The target is a putative transcriptional regulator from Pseudomonadota.

Target sequence: MSIQKFRISVKLREAMESYRGRTGTRLTYSSLADLTGISEDTLQSLAARSDYNTRLSTVARLCEALNCTPADLLELQRGNNEDQ

Starting minibinder sequence: MKAYETIIKTLDEYEAIRKALGQPNYAAIDFKEDVEKKKDSSDEALKDKARLYLKTFGKVVKENENDKDDTEEEKEEVKVMHIILQDIVSRLN

Backbone model:
């Protein structure tokens, strides 16, 4: 018997690539930091870690800057049963 | 004139010209959609948003001068967006 676990991942790189596709504009982490007020280090950590604990205010700022929805930014993933 | 009306009017003017030339600027269209979502924001909040976009796109233009990975079309469209933002901020002052 196993327990199904869920994870929420932040698809920051994908959201930035979608922004580039819509607008023709390649944002860097530095440029995105300017738009959001979120540090470049935090943005890099979000991009590198699928399990990074993210505040809802951070999600809101990213959605505003990238003109997307939380559905575009966040992904619910079913975890493996490895923790059993 | 309220900041919202100034921003939208300016974006609409550029959109009409660029569409007539077959050269829409999609960053400007995307920015217009974002501003429309914020219609109820205060004037100062909308001015601050325009100033942040001006600063950011000015930075992207400079970064593109030293970046060989972007196409000439991408570089041109960012320059156009930067010009539009300069005009917006000028009209808001």
């Amino acid at each position: 018997m196993s327990i199904q676990k869920f994870r929420i991942s932040v698809k920051l790189r994908e959201a930035m690539e979608s922004y580039r596709g819509r607008t023709g504009t390649r944002l860097t982490y530095s440029s995105l930091a300017d738009l959001t007020g979120i540090s470049e280090d935090t943005l890099q950590s979000l991009a590198a870690r699928s399990d990074y604990n993210t505040r809802l205010s951070t999600v809101a700022r990213l959605c505003e800057a990238l003109n997307c929805t939380p559905a575009d930014l966040l992904e619910l993933q079913r975890g493996n049963n490895e923790d059993q | 004139m309220k900041a919202y009306e100034t921003i939208i009017k300016t974006l609409d003017e550029y959109e009409a010209i660029r569409k007539a030339l077959g050269q829409p600027n999609y960053a400007a269209i995307d920015f217009k959609e974002d501003v429309e979502k914020k219609k109820d924001s205060s004037d100062e909040a909308l001015k601050d948003k325009a100033r942040l976009y001006l600063k950011t796109f000015g930075k992207v233009v400079k970064e593109n001068e030293n970046d060989k990975d972007d196409t000439e079309e991408e570089k041109e469209e960012v320059k156009v967006m930067h010009i539009i933002l300069q005009d917006i901020v000028s009209r808001l002052n």

All structures here are computed, and the effect of each change is inferred from those predictions rather than measured.

The first variant carries K59L, in the binder's third helix, where Lys59 hydrogen bonds to target Ser30 and forms a salt bridge with target Asp34. Modeling suggests that the binder loses affinity, so the starting design remains the incumbent, the best design so far. The variant cannot be placed reliably on the target, but leucine can make neither polar interaction, which may account for the loss.

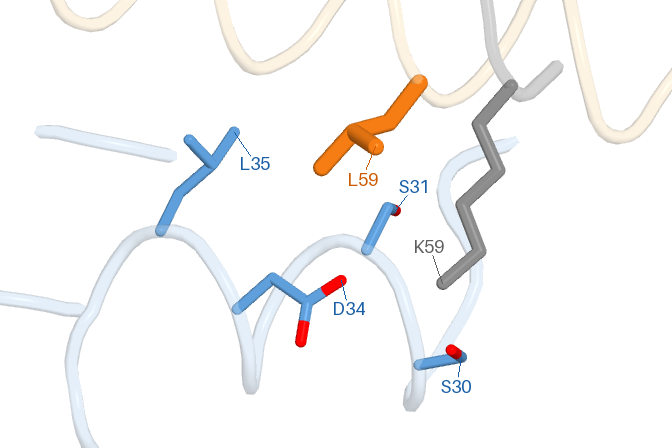
K59L is shown with the old side chain in gray, the new one in orange, and target Ser30, Ser31, Asp34 and Leu35 in blue. The close-ups each come from a single predicted structure, whose polar contacts are dashed; the text counts only contacts that most of the models share.

Y53R, in the same helix, replaces a tyrosine that rests against target Leu35. The variant's predicted affinity falls sharply. No dependable bound arrangement emerges; a charged, flexible arginine is probably a poor substitute for an aromatic ring beside a hydrophobic leucine.

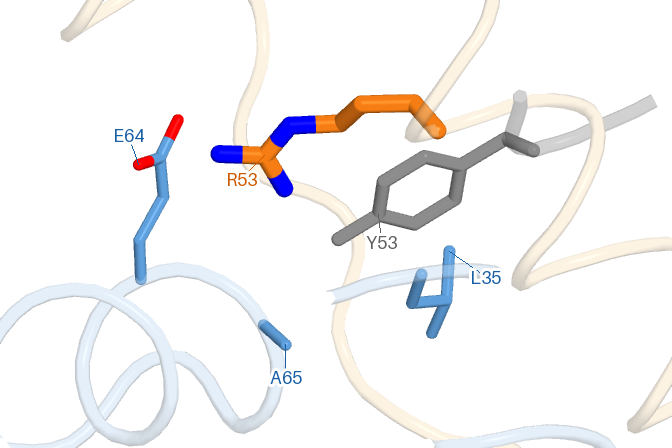
Y53R is laid onto the incumbent's pose, near target Leu35, Glu64 and Ala65.

One helical turn along, T56V alters a threonine lying against target Ser31 and Leu35. Predicted binding improves, and this variant becomes the incumbent. Val56 packs against target Asp34 and Leu35. Valine keeps threonine's branched shape but has a methyl in place of the hydroxyl, which likely suits the neighboring leucine better.

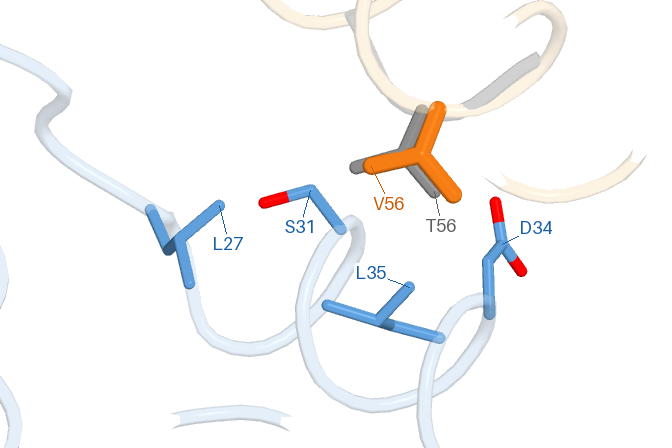
T56V is shown with target Leu27, Ser31, Asp34 and Leu35.

In the binder's fourth helix, E74I replaces a glutamate that forms a salt bridge with target Arg20 and contacts target Gly24. The change is expected to leave the binder less able to bind, and it is dropped. Ile74 only grazes those two residues, and a backbone hydrogen bond between binder Asp69 and target Arg20 also disappears. Losing both polar links to the arginine is the likely cost.

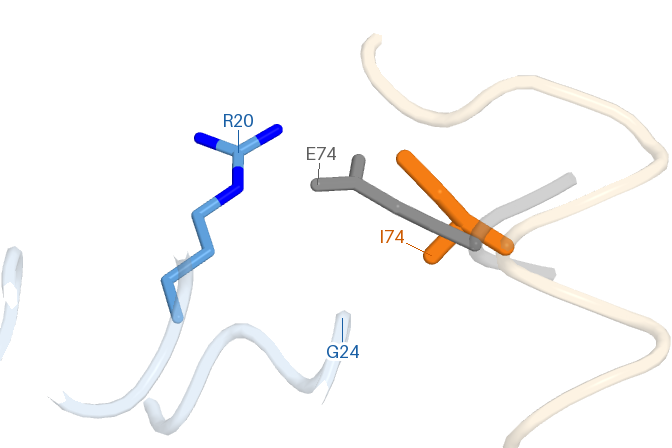
E74I is shown with target Arg20 and Gly24.

A27V enlarges an alanine in the binder's second helix that lightly brushes target Thr23 and Thr25. Relative to the incumbent, it is predicted to bind far worse. Its position on the target is uncertain, but one plausible reading is that there is too little room here for a branched side chain.

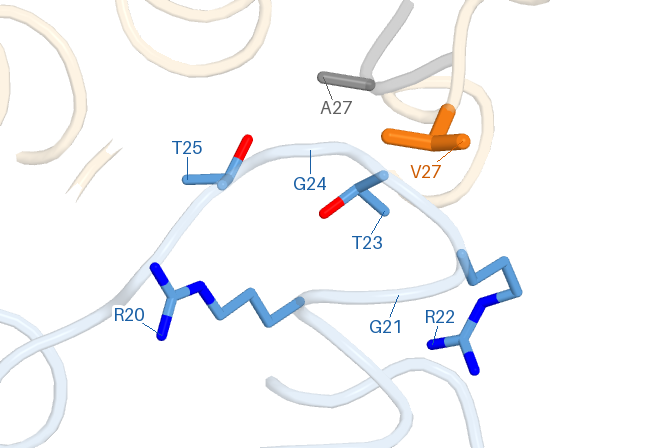
A27V is laid onto the incumbent's pose, beside the target stretch from Arg20 to Thr25.

A27Y puts an aromatic ring in place of the same alanine, next to target Thr23 and Thr25. It leaves the binder's modeled hold much looser than the incumbent's. Again no trustworthy complex results. That two quite different larger residues both fare badly suggests that size is the problem.

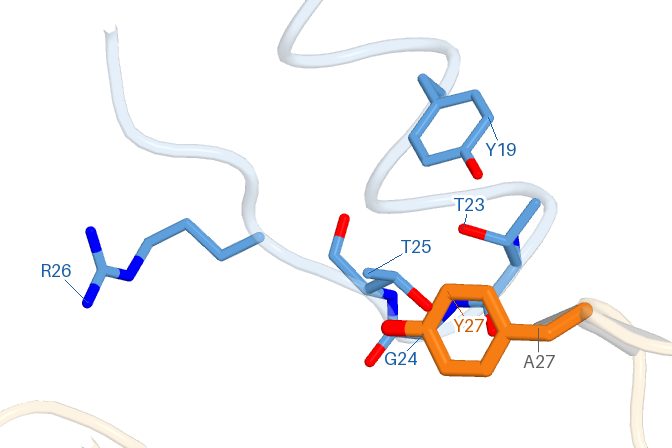
A27Y is laid onto the incumbent's pose, near target Tyr19, Thr23, Gly24, Thr25 and Arg26.

D67P lies in the loop between the binder's third and fourth helices, where Asp67 pairs with the charge of target Arg26. Modeling suggests a large loss of affinity. The new contacts cannot be read with confidence, though proline removes the charge and restricts the backbone, and either could be responsible.

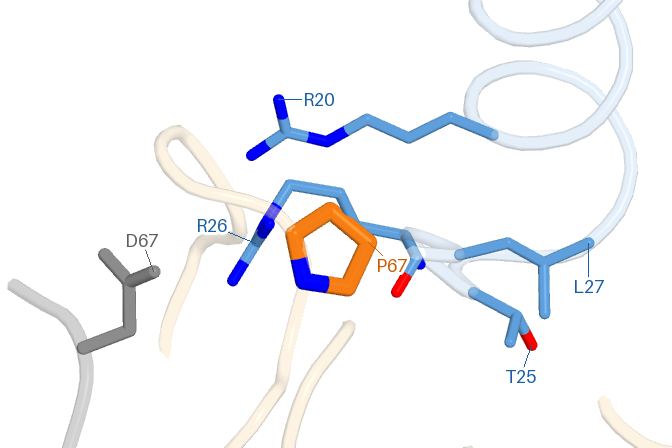
D67P is laid onto the incumbent's pose, with target Arg20, Thr25, Arg26 and Leu27.

In the same loop, D70W replaces an aspartate that forms salt bridges with target Arg20 and Arg26. The variant's computed affinity is roughly maintained, and the incumbent stays. Trp70 lies against target Thr25 and Arg26, so new packing may offset the lost charge pairs.

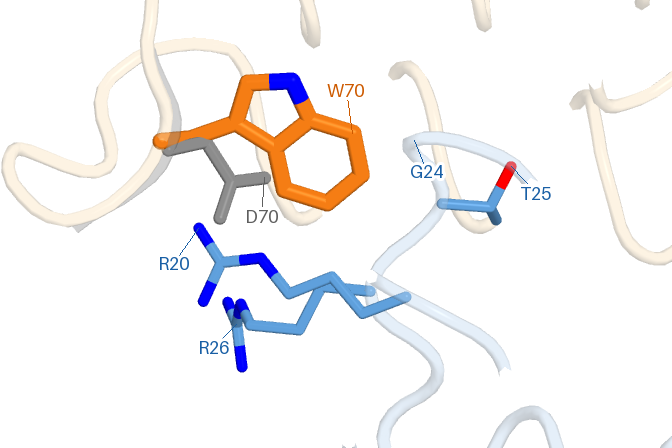
D70W is shown with target Arg20, Gly24, Thr25 and Arg26.

N64D gives a negative charge to a third-helix position whose asparagine makes only glancing contact with target Arg26. Binding is tentatively predicted to be reduced, so the asparagine is kept. Asp64 finds no lasting partner on the target, despite the nearby arginine. The contacts do not explain the decline.

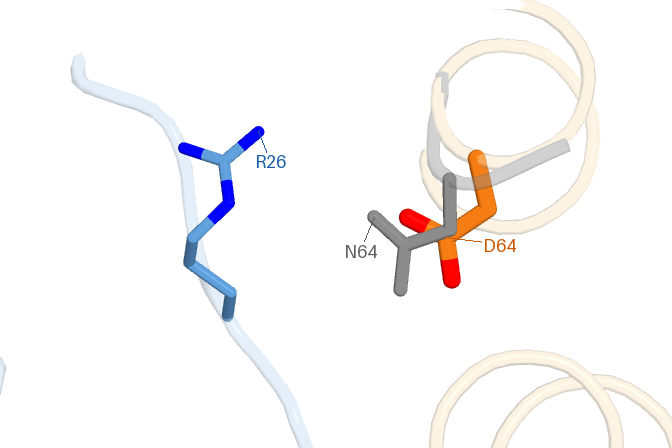
N64D is shown with target Arg26.

Also in the third helix, L52F changes a leucine that sits against target Leu35. The binder is expected to be much less able to bind. The prediction settles on no reliable complex; perhaps the larger, rigid ring does not fit where leucine does, even though both are hydrophobic.

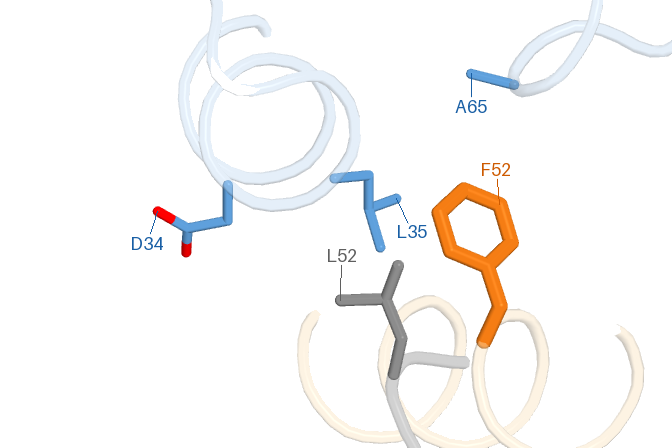
L52F is shown with target Asp34, Leu35 and Ala65.

D70V returns to the binder's loop aspartate that bridges target Arg20 and Arg26. Relative to the incumbent, it is predicted to bind far better, and it is carried forward with T56V. Val70 packs against target Arg26 and makes neither salt bridge. Together with the neutral tryptophan result, this suggests that the charge is dispensable and that a compact nonpolar residue fits the loop best of those tried. The contacts alone do not explain the size of the gain.

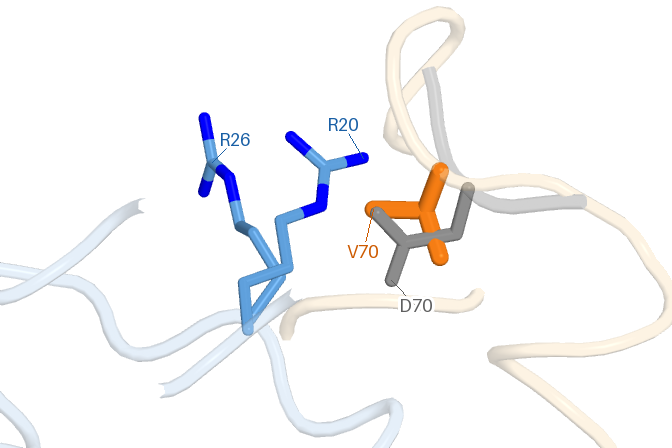
D70V is shown with target Arg20 and Arg26.

E77T shortens a fourth-helix glutamate that scarcely reaches target Gly24. It leaves the modeled hold tighter, and joins T56V/D70V in the incumbent. Thr77 now sits snugly against that glycine. Glycine has no side chain, so a short residue may settle on its exposed backbone more readily than a long, charged one.

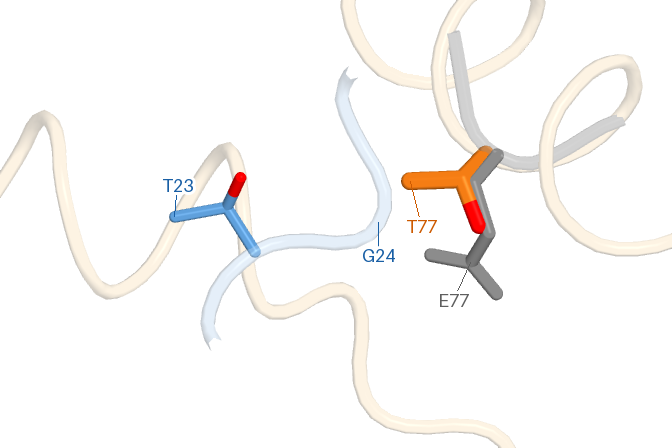
E77T is shown with target Thr23 and Gly24.

K49L changes a third-helix lysine that forms a salt bridge with target Glu64 in the starting design but only skims it in the incumbent. Modeling suggests that the binder loses a great deal of affinity, and the lysine stays. Leu49 has no consistent contact with the target. Binder Glu74 gains packing against target Arg20, but binder Asp30, Lys38 and Leu52 lose theirs against target Asn67, Glu64 and Leu35, respectively. The lysine may therefore help to seat this whole side of the interface.

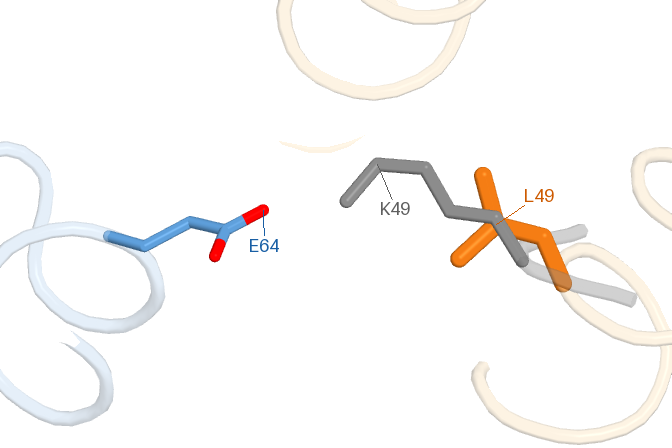
K49L is shown with target Glu64.

E74T puts a small polar residue in place of the binder glutamate that pairs with target Arg20 and touches target Gly24. The variant's predicted affinity drops steeply. Thr74 makes only faint contact with target Gly24 and Thr25. Distant contacts shift too: among them, binder Lys38 loses its salt bridge to target Glu64, while binder Asp30 and Asp34 gain contacts with target Asn67. Since isoleucine also does worse here, glutamate's reach and charge are probably what count.

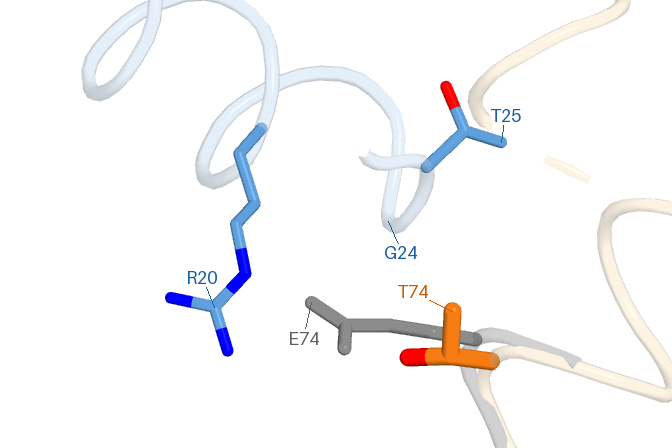
E74T is shown with target Arg20, Gly24 and Thr25.

A27Y is now tried on the T56V/D70V/E77T incumbent, in which binder Ala27 shares a backbone-to-backbone hydrogen bond with target Thr23. Predicted binding is greatly reduced, and alanine is retained. Tyr27 keeps no stable contact with the target, and binder Lys38 no longer packs against target Glu64. A bulky side chain likely prevents the two backbones from approaching closely, in keeping with the earlier changes here.

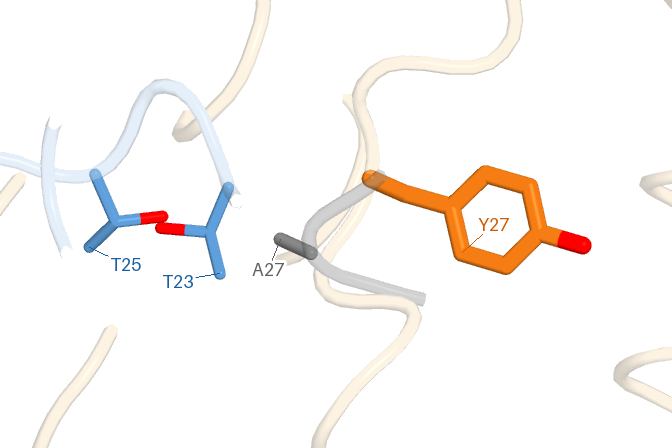
A27Y is shown with target Thr23 and Thr25.

D67N swaps the binder's loop aspartate, salt-bridged to target Arg26, for its neutral amide. The binder is expected to be about as able to bind as before, so the change is not adopted. The new asparagine just brushes the arginine, and binder Thr77 loses its packing against target Gly24. The salt bridge thus seems dispensable, which points to backbone restriction as the likelier trouble with proline.

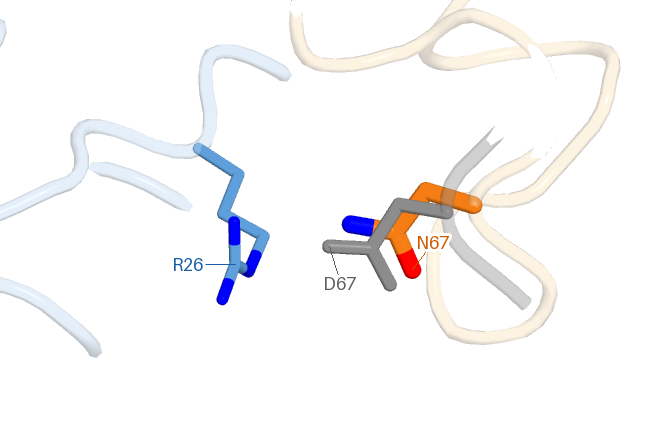
D67N is shown with target Arg26.

The best design overall is T56V/D70V/E77T. It is predicted to bind far better than the starting design, and its interface is modeled with confidence.

Final sequence: MKAYETIIKTLDEYEAIRKALGQPNYAAIDFKEDVEKKKDSSDEALKDKARLYLKVFGKVVKENENDKDVTEEEKETVKVMHIILQDIVSRLN

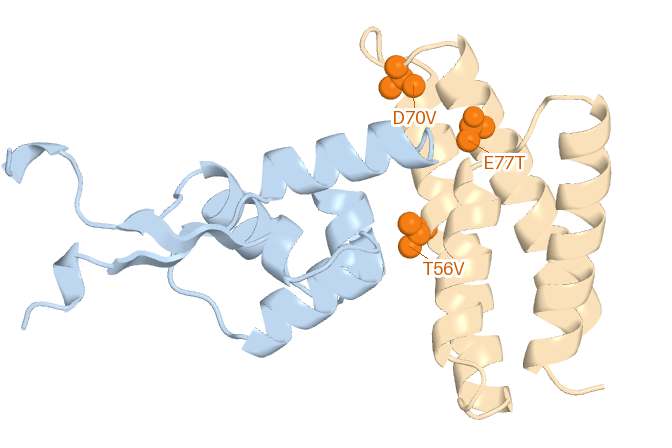
The final complex is shown with the target in pale blue, the binder in pale orange, and the side chains that differ from the start as orange spheres.

The predictions favor a binder that covers target Leu35 with well-fitted hydrophobic side chains from its third helix: leucine at 52, tyrosine at 53 and valine at 56. Facing the target loop from Gly24 to Arg26, they favor compact residues, with valine at binder position 70 and threonine at 77, although Val70 is not among the steady contacts in the final complex. Binder position 27 is best left as alanine, so that its backbone can meet target Thr23.

Charge appears to matter at selected places. The predictions favor keeping binder Glu74 for target Arg20, binder Lys59 for target Ser30 and Asp34, and binder Lys49 near target Glu64, whereas the binder's loop needs no negative charge at 70 and tolerates asparagine at 67. Binder Tyr26, Asp30, Lys37, Lys38, Phe57, Glu63 and Val78 also line the modeled interface, but their preferences are untested. The changes to avoid in the binder, by these predictions, are added bulk at 27 or 52, arginine at 53, aspartate at 64, proline at 67, and removal of the charge at 49, 59 or 74.